Q: The target is the nucleotide pyrophosphohydrolase from Weiservirinae.

Target sequence: MRVMAEVDREPVEDSVRKWRSAGRHYAKQAQELVLAIDDEADDLDEESRARRLVDVTTLAALASMYFAMAADVDCFGKLPPAADPADEQ

Starting minibinder: SAYKGQKLFLKVLKEQLNLAVKIGSKASIASRIKILYKAFKDFMDDESEAYKKRFKEVYKALKALYKASKDDDVTDKEFQKLLKKLLKIL

Computed backbone of the complex, before any changes:
Amino acid sequence: MRVMAEVDREPVEDSVRKWRSAGRHYAKQAQELVLAIDDEADDLDEESRARRLVDVTTLAALASMYFAMAADVDCFGKLPPAADPADEQ
Amino acid sequence: SAYKGQKLFLKVLKEQLNLAVKIGSKASIASRIKILYKAFKDFMDDESEAYKKRFKEVYKALKALYKASKDDDVTDKEFQKLLKKLLKIL
Repeated sequence: MRVMAEVDREPVEDSVRKWRSAGRHYAKQAQELVLAIDDEADDLDEESRARRLVDVTTLAALASMYFAMAADVDCFGKLPPAADPADEQ
Repeated sequence: SAYKGQKLFLKVLKEQLNLAVKIGSKASIASRIKILYKAFKDFMDDESEAYKKRFKEVYKALKALYKASKDDDVTDKEFQKLLKKLLKIL
């Protein structure tokens, strides 16, 4: 028997592609913010710089989340009953 | 699956808000709340109605926190109360 429980939502490959795209979106936002901080470095006080660097880490955490979602689904969505990772140990 | 994605998002949200609690200042964490709120809204807009139901309380509380972060009449103490309320749901 093949697991069909989540097939109605969308193909696994489309979900992985969508989540990787979202991950790249937040990673790009984090990169742009780092560049803006560097560009304004002489004009920023220590507290303002620290707050913006924390925002970079928040954006990076969101990017990491989406990349982790894509990687996890790729592992389990490939062969639900026949390629269970536990069976291959 | 989308179910595991919901768990990961709530974990990220909880971790980021716990860091915000330590700061205590509404002004210092307003941009972080905006980033998290908009990200959560975008995530929820991509989900089926069934998954939106599971996150309804979290979304409502996060939206309230975002509105409070923009409201000059909300004190840091009142803001911390909302932040801690959201963390209890998470």

A: All structures and outcomes here are computed predictions, not experimental measurements.

Q: Which better describes the binder with p.Lys4Ala: stronger than the starting design, or weaker?

A: Neither; it is predicted to bind equivalently. Lys4, in the binder's first helix, forms a salt bridge with target Asp72, while alanine makes no stable contact. That charge pair seems dispensable, and the starting design remains the current lead.

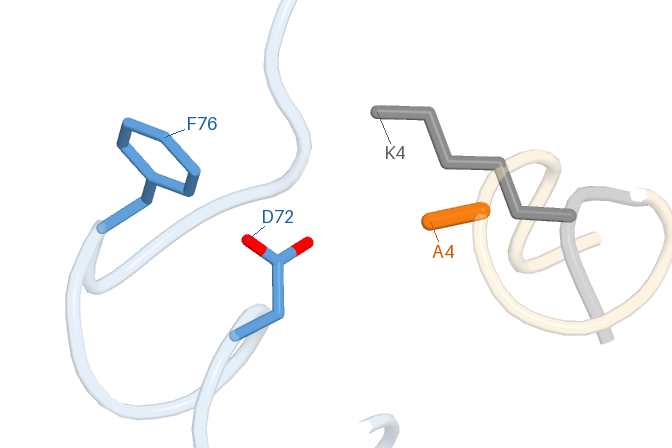
The p.Lys4Ala edit near target Asp72 and Phe76, with the old side chain gray, the new one orange and target residues blue. Only one of the repeated predictions is pictured each time, with dashes for its possible hydrogen bonds; only those that persist from model to model count as bonds in the text.

Q: Were the binder to carry p.Ser28Tyr, how would it fare?

A: Likely far worse than the current lead. Ser28, in the binder's second helix, only grazes target Arg51, and with tyrosine the binder cannot be placed reliably. There may be no room for a rigid aromatic ring.

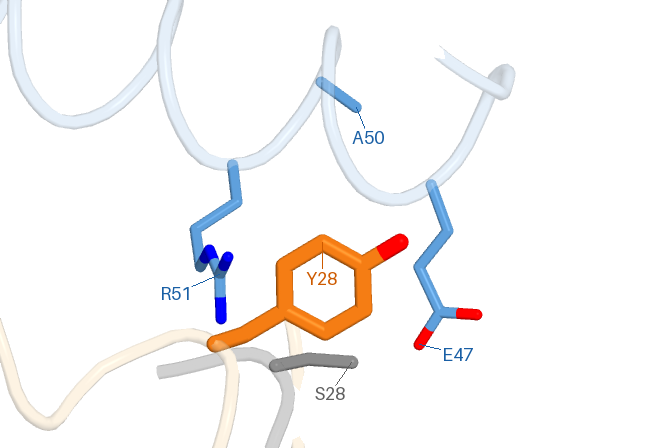
The p.Ser28Tyr edit with target Glu47, Ala50 and Arg51.

Q: Does p.Ser28Gln do anything to binding at all?

A: Not really; it is predicted to be neutral. Glutamine hydrogen-bonds to target Glu47, where serine only brushes Arg51. A flexible polar side chain apparently fits, but brings no advantage, so Ser28 stays.

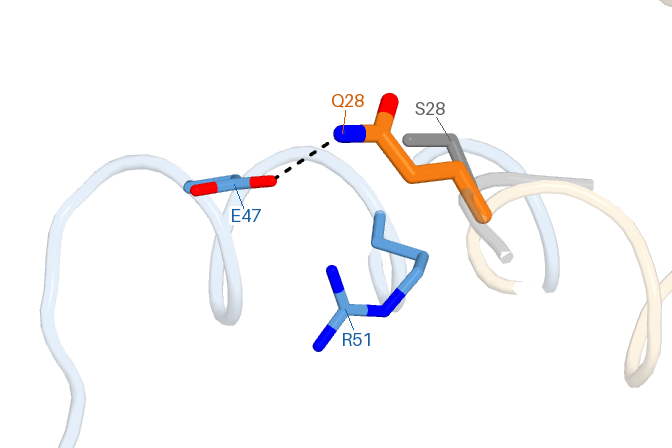
The p.Ser28Gln edit with target Glu47 and Arg51.

Q: Is p.Ile35Arg an improvement or a regression?

A: A large predicted regression. Ile35, in the binder's second helix, rests against target Asp55, Thr58 and Leu59, and the arginine design has no dependable binding arrangement. Burying a long, charged side chain probably costs more than any attraction to Asp55 repays.

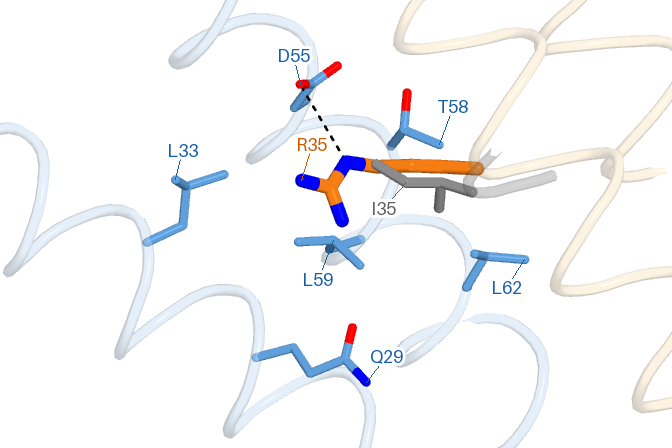
The p.Ile35Arg edit with target residues including Asp55, Thr58, Leu59 and Leu62.

Q: How does binding shift, if at all, with p.Phe43Met?

A: It shifts downward in the prediction. Phe43, in the binder's second helix, lies against target Tyr66. Methionine reaches both Met65 and Tyr66, but the binder moves and its Ala39 loses contact with target Tyr26. The flat ring may seat the helix better than a flexible chain does.

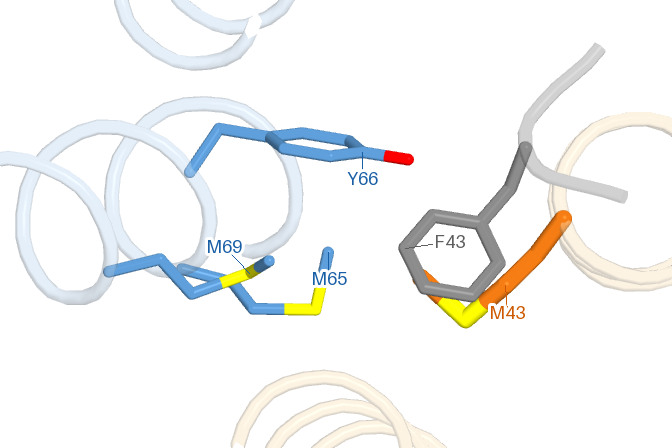
The p.Phe43Met edit with target Met65, Tyr66 and Met69.

Q: Does p.Glu47Lys push the binder's affinity up or down?

A: Up, as modelled, and this design becomes the current lead. Neither residue at this binder loop position holds a target contact. Elsewhere, binder Asp46 gains a salt bridge to target Lys18, and binder Ser28 settles against target Arg51. Reversing the charge may suit a target that is acidic overall, though any such effect is indirect.

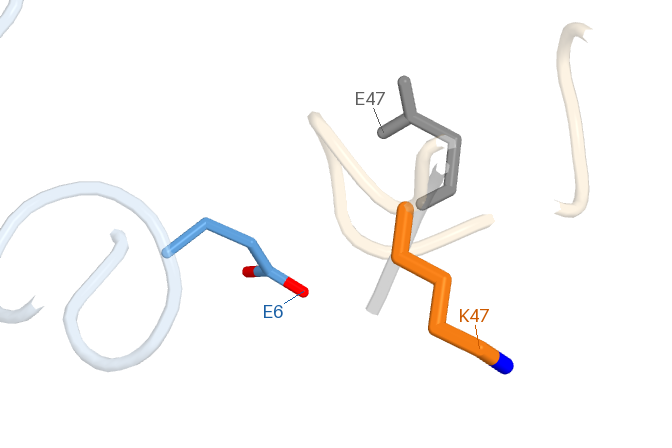
The binder's p.Glu47Lys edit with target Glu6.

Q: With Lys47 in place, does p.Phe43Met make a stronger binder or a weaker one?

A: A far weaker one, by prediction. Binder Phe43 now touches target Met69 as well as Tyr66, and with methionine no trustworthy complex emerges. The loss in both backgrounds suggests that this hydrophobic patch prefers the aromatic ring.

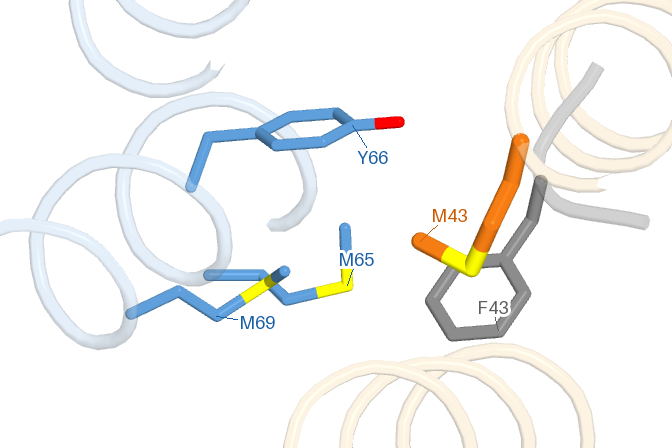
The p.Phe43Met edit in the Lys47 design, with target Met65, Tyr66 and Met69.

Q: How would the binder fare with p.Ala39Val?

A: Likely far worse than the current lead. Ala39, in the binder's second helix, nestles against target Tyr26 and Leu62, while valine leaves the binder's placement uncertain. The space probably fits a methyl group but not a branched side chain, which is also less suited to a helix.

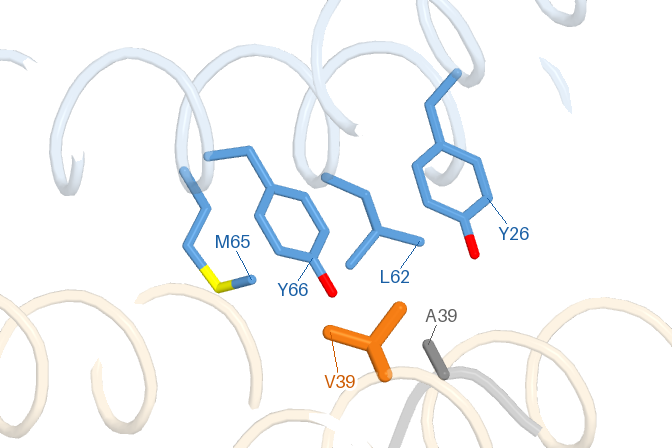
The p.Ala39Val edit with target Tyr26, Leu62, Met65 and Tyr66.

Q: Does p.Gln16Asn affect binding at all?

A: Yes, it greatly weakens predicted binding. Gln16, in the binder's first helix, leans on target Thr58 and hydrogen-bonds to it. With asparagine, no convincing arrangement appears. The amide is the same but the chain is a carbon shorter, so reach seems to matter.

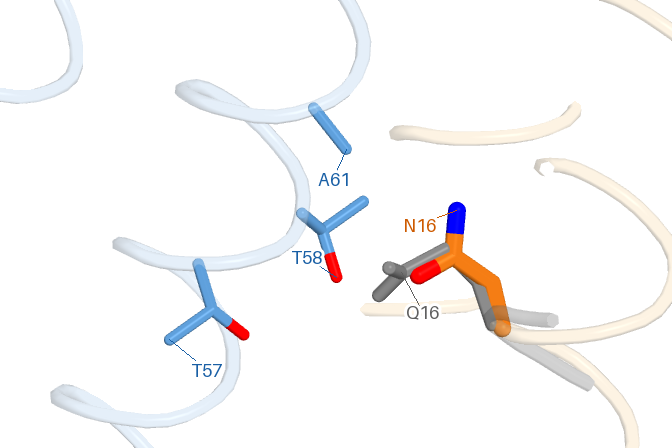
The p.Gln16Asn variant laid onto the earlier design's pose, with target Thr57, Thr58 and Ala61.

Q: In terms of binding, is p.Leu83Ile an improvement or a regression?

A: A predicted regression, so Leu83 stays. Neither side chain at this position in the binder's fourth helix keeps hold of the target, and the contacts do not explain the loss.

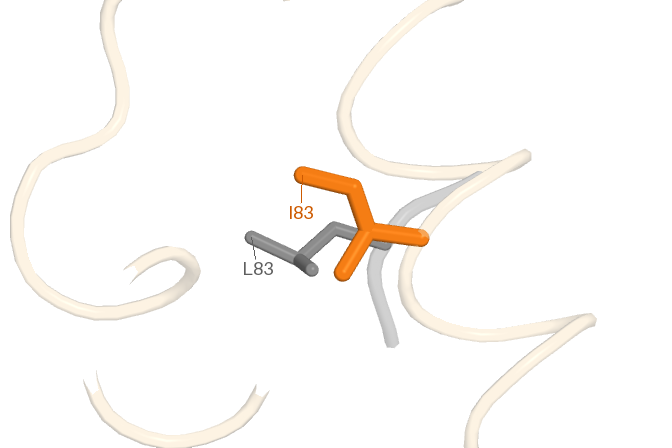
The p.Leu83Ile edit, with no target residue close enough to draw.

Q: Can you tell me how binding shifts, if at all, with p.Arg32Ser?

A: Computed binding shifts upward, and the edit joins Lys47 in the current lead. Arg32, in the binder's second helix, lies across target Val54 and Thr58, whereas serine makes a backbone hydrogen bond with target Asp55. Binder Ile23 now meets Val54, although binder Ala39 loses target Tyr26. The smaller residue may let the surfaces sit closer.

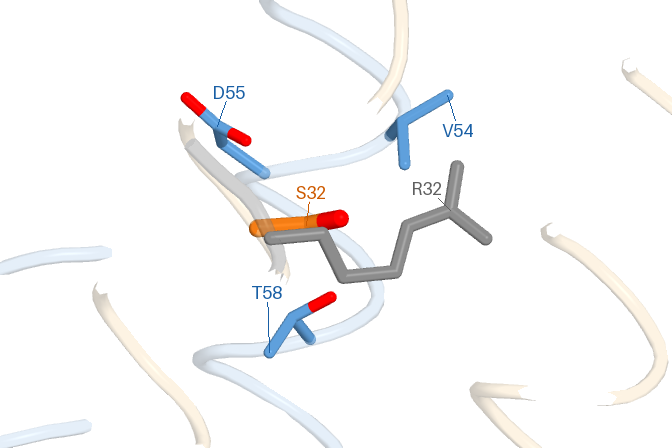
The p.Arg32Ser edit with target Val54, Asp55 and Thr58.

Q: Does p.Phe9Met push affinity up or down?

A: Neither direction, the prediction suggests. In the binder's first helix, methionine keeps phenylalanine's contacts with target Leu62 and Met65. Binder Leu8 and Val12 gain contact with Met65 and Leu62 respectively, and binder Gln16 adds a hydrogen bond to target Thr57. These bring no net benefit, so Phe9 stays.

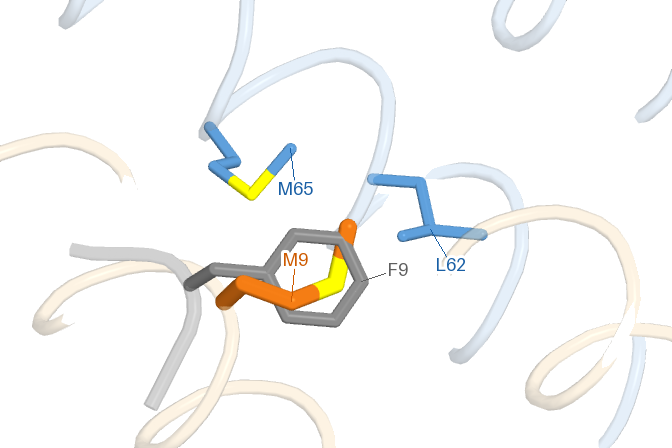
The p.Phe9Met edit with target Leu62 and Met65.

Q: Is the p.Leu19Asn design a stronger binder than the current lead, or a weaker one?

A: Neither; it is expected to bind equivalently and is not carried forward. Leu19, in the binder's first helix, only skims target Thr57, and asparagine has no lasting contact. There seems to be little to lose here.

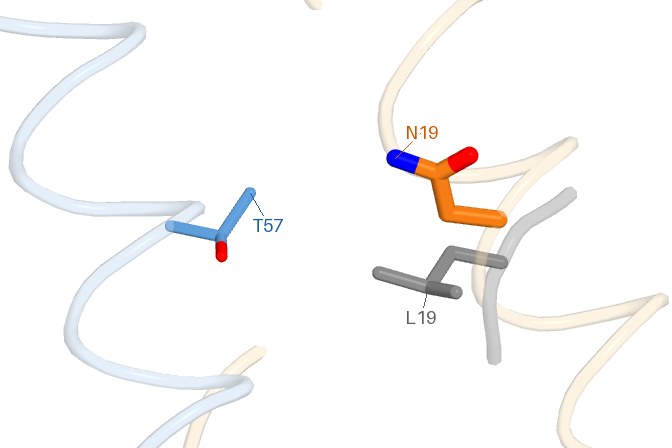
The p.Leu19Asn edit with target Thr57.

Q: Were the binder to carry p.Gln16Arg, how would it fare?

A: Likely better, and the edit joins Ser32 and Lys47 in the current lead. Glutamine touches target Thr57 and Thr58 but hydrogen-bonds only to Thr58, while arginine touches and bonds to both. Binder Ser32 also gains hydrogen bonds to target Asp55 and Thr58, though binder Val12 loses target Ala61. Together with the asparagine result, this suggests that a long hydrogen-bond donor best reaches the threonine hydroxyls.

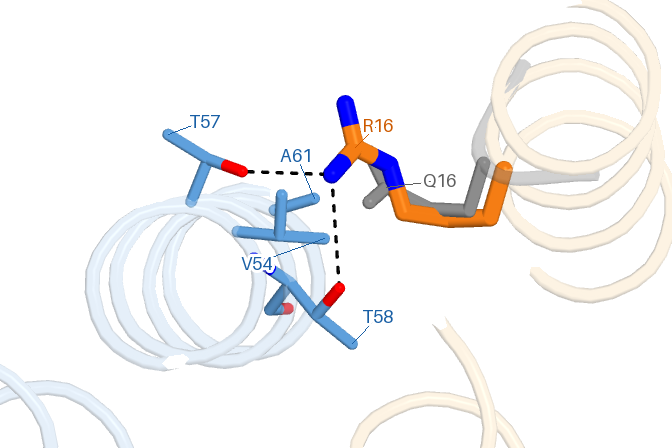
The p.Gln16Arg edit with target Val54, Thr57, Thr58 and Ala61.

Q: Does p.Tyr3Ser do anything to binding?

A: Not really; it is modelled as neutral, and Tyr3 stays. Neither residue, at the start of the binder's first helix, engages the target consistently, which probably explains the indifference.

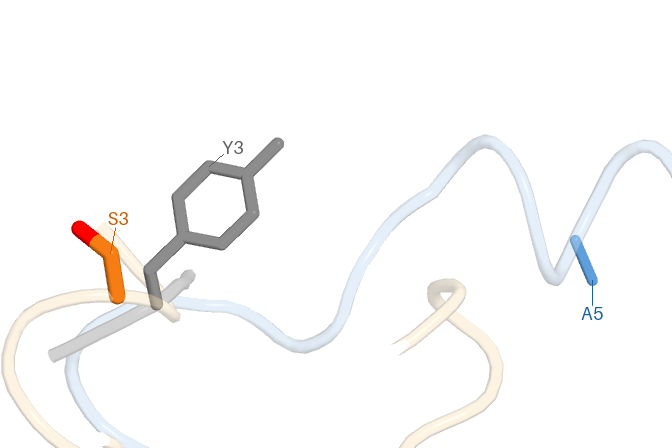
The p.Tyr3Ser edit with target Ala5.

Q: Is p.Lys4Asn an improvement or a regression over the current lead?

A: Neither; it is predicted to perform on par, so Lys4 stays. Lysine's packing and salt bridge with target Asp72 give way to a hydrogen bond with the same residue. As with alanine, the positive charge appears unnecessary.

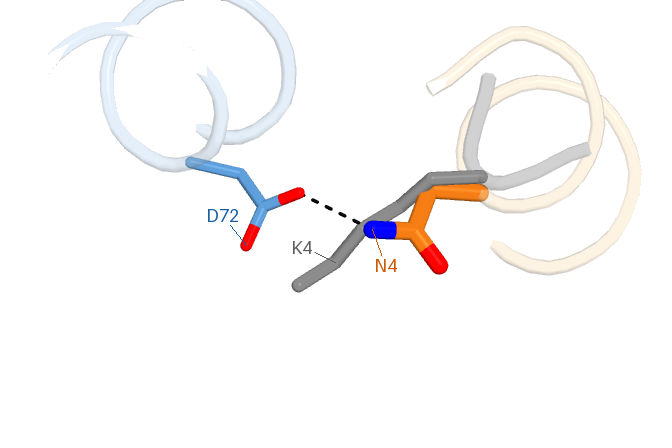
The p.Lys4Asn edit with target Asp72.

Q: How does binding shift, if at all, with p.Phe9Val?

A: Predicted binding does not shift, and the current lead stands. Valine keeps contact with target Met65 but not Leu62, and binder Phe43 loses target Tyr66. With methionine also tolerated, this position seems to accept hydrophobic side chains of varied size.

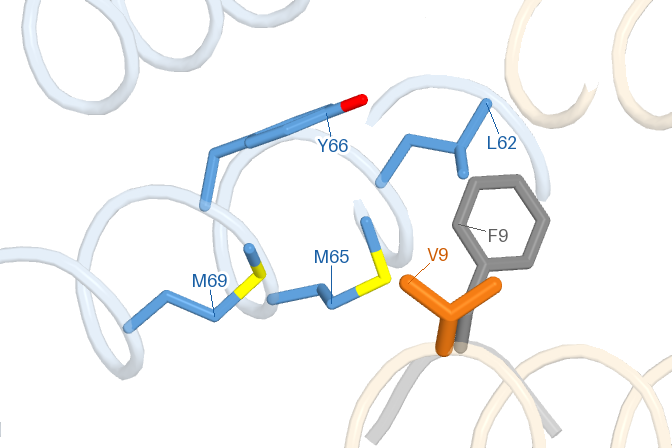
The p.Phe9Val edit with target Leu62, Met65, Tyr66 and Met69.

Q: In your view, does p.Ala2Met push affinity up or down?

A: Neither direction, as computed. Ala2, in the binder's opening loop, has no stable target contact, and methionine just brushes target Leu79. The binder also moves, and its Leu8 loses target Met69. The edit is not kept.

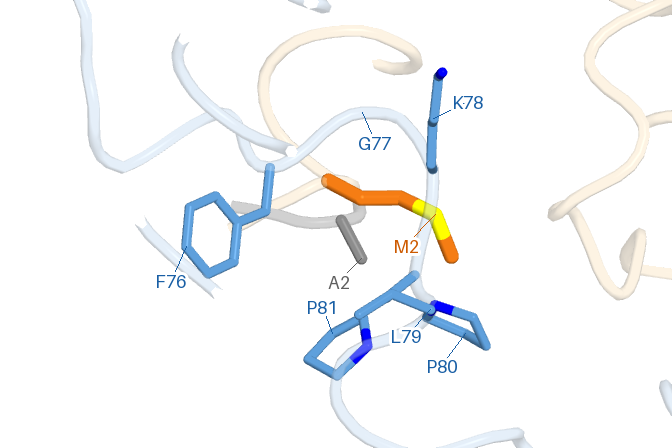
The p.Ala2Met edit, with the old binder laid onto the new pose and target Phe76 through Pro81 drawn.

Q: Which better describes the p.Leu8Phe design: stronger or weaker?

A: Neither; its predicted binding is equivalent, so Leu8 stays. In the binder's first helix, leucine meets target Met69, while phenylalanine spreads over Met65, Ala68, Met69 and Asp72. Meanwhile binder Phe9 trades target Leu62 for Tyr66, binder Phe43 loses Tyr66, and binder Lys4 loses its packing against Asp72. The larger ring seems to redistribute contact without improving the fit.

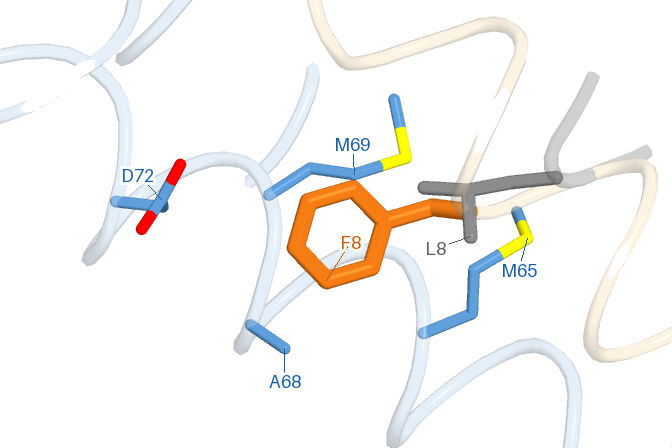
The p.Leu8Phe edit with target Met65, Ala68, Met69 and Asp72.

Q: Which design is best overall?

A: The one carrying p.Gln16Arg, p.Arg32Ser and p.Glu47Lys. It is predicted to bind far better than the starting design, and its interface is modelled with confidence.

Final sequence: SAYKGQKLFLKVLKERLNLAVKIGSKASIASSIKILYKAFKDFMDDKSEAYKKRFKEVYKALKALYKASKDDDVTDKEFQKLLKKLLKIL

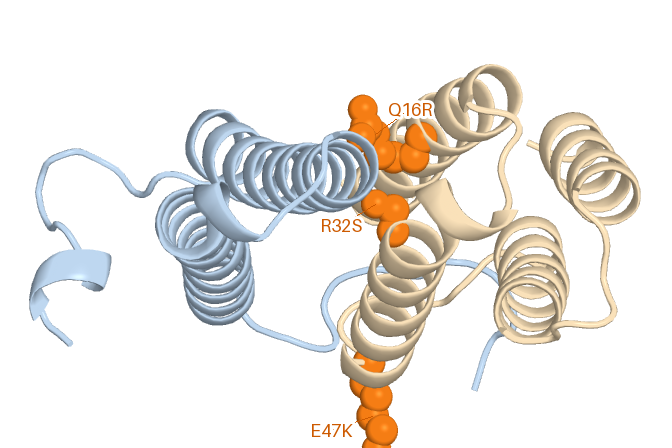
The whole final complex, with the target pale blue, the binder pale orange and side chains that differ from the start as orange spheres.

Q: What does this target want from a binder?

A: The predictions favor two binder helices covering a polar patch and a neighboring hydrophobic one. At target Asp55, Thr57 and Thr58, they favor hydrogen bonds from a long donor, binder Arg16, and from the small Ser31 and Ser32. Nonpolar packing surrounds these bonds, with binder Ile35 and Leu36 against target Thr58 and binder Ile23 against target Val54.

At target Tyr26, Leu62, Met65, Tyr66 and Met69, they favor the binder's tiny Ala39 and aromatic Phe43, supported by Leu8, Phe9 and Val12. Binder positions 8 and 9 tolerate the other hydrophobic residues tried, and position 4 needs no charge. Lysine is preferred to glutamate at binder position 47, where it accompanies a salt bridge from binder Asp46 to target Lys18.

In the binder, the predictions argue against a bulky ring at 28, arginine at 35, branching at 39, methionine at 43, a shorter side chain at 16 and, for no evident reason, isoleucine at 83. Added contacts alone do not guarantee better predicted binding.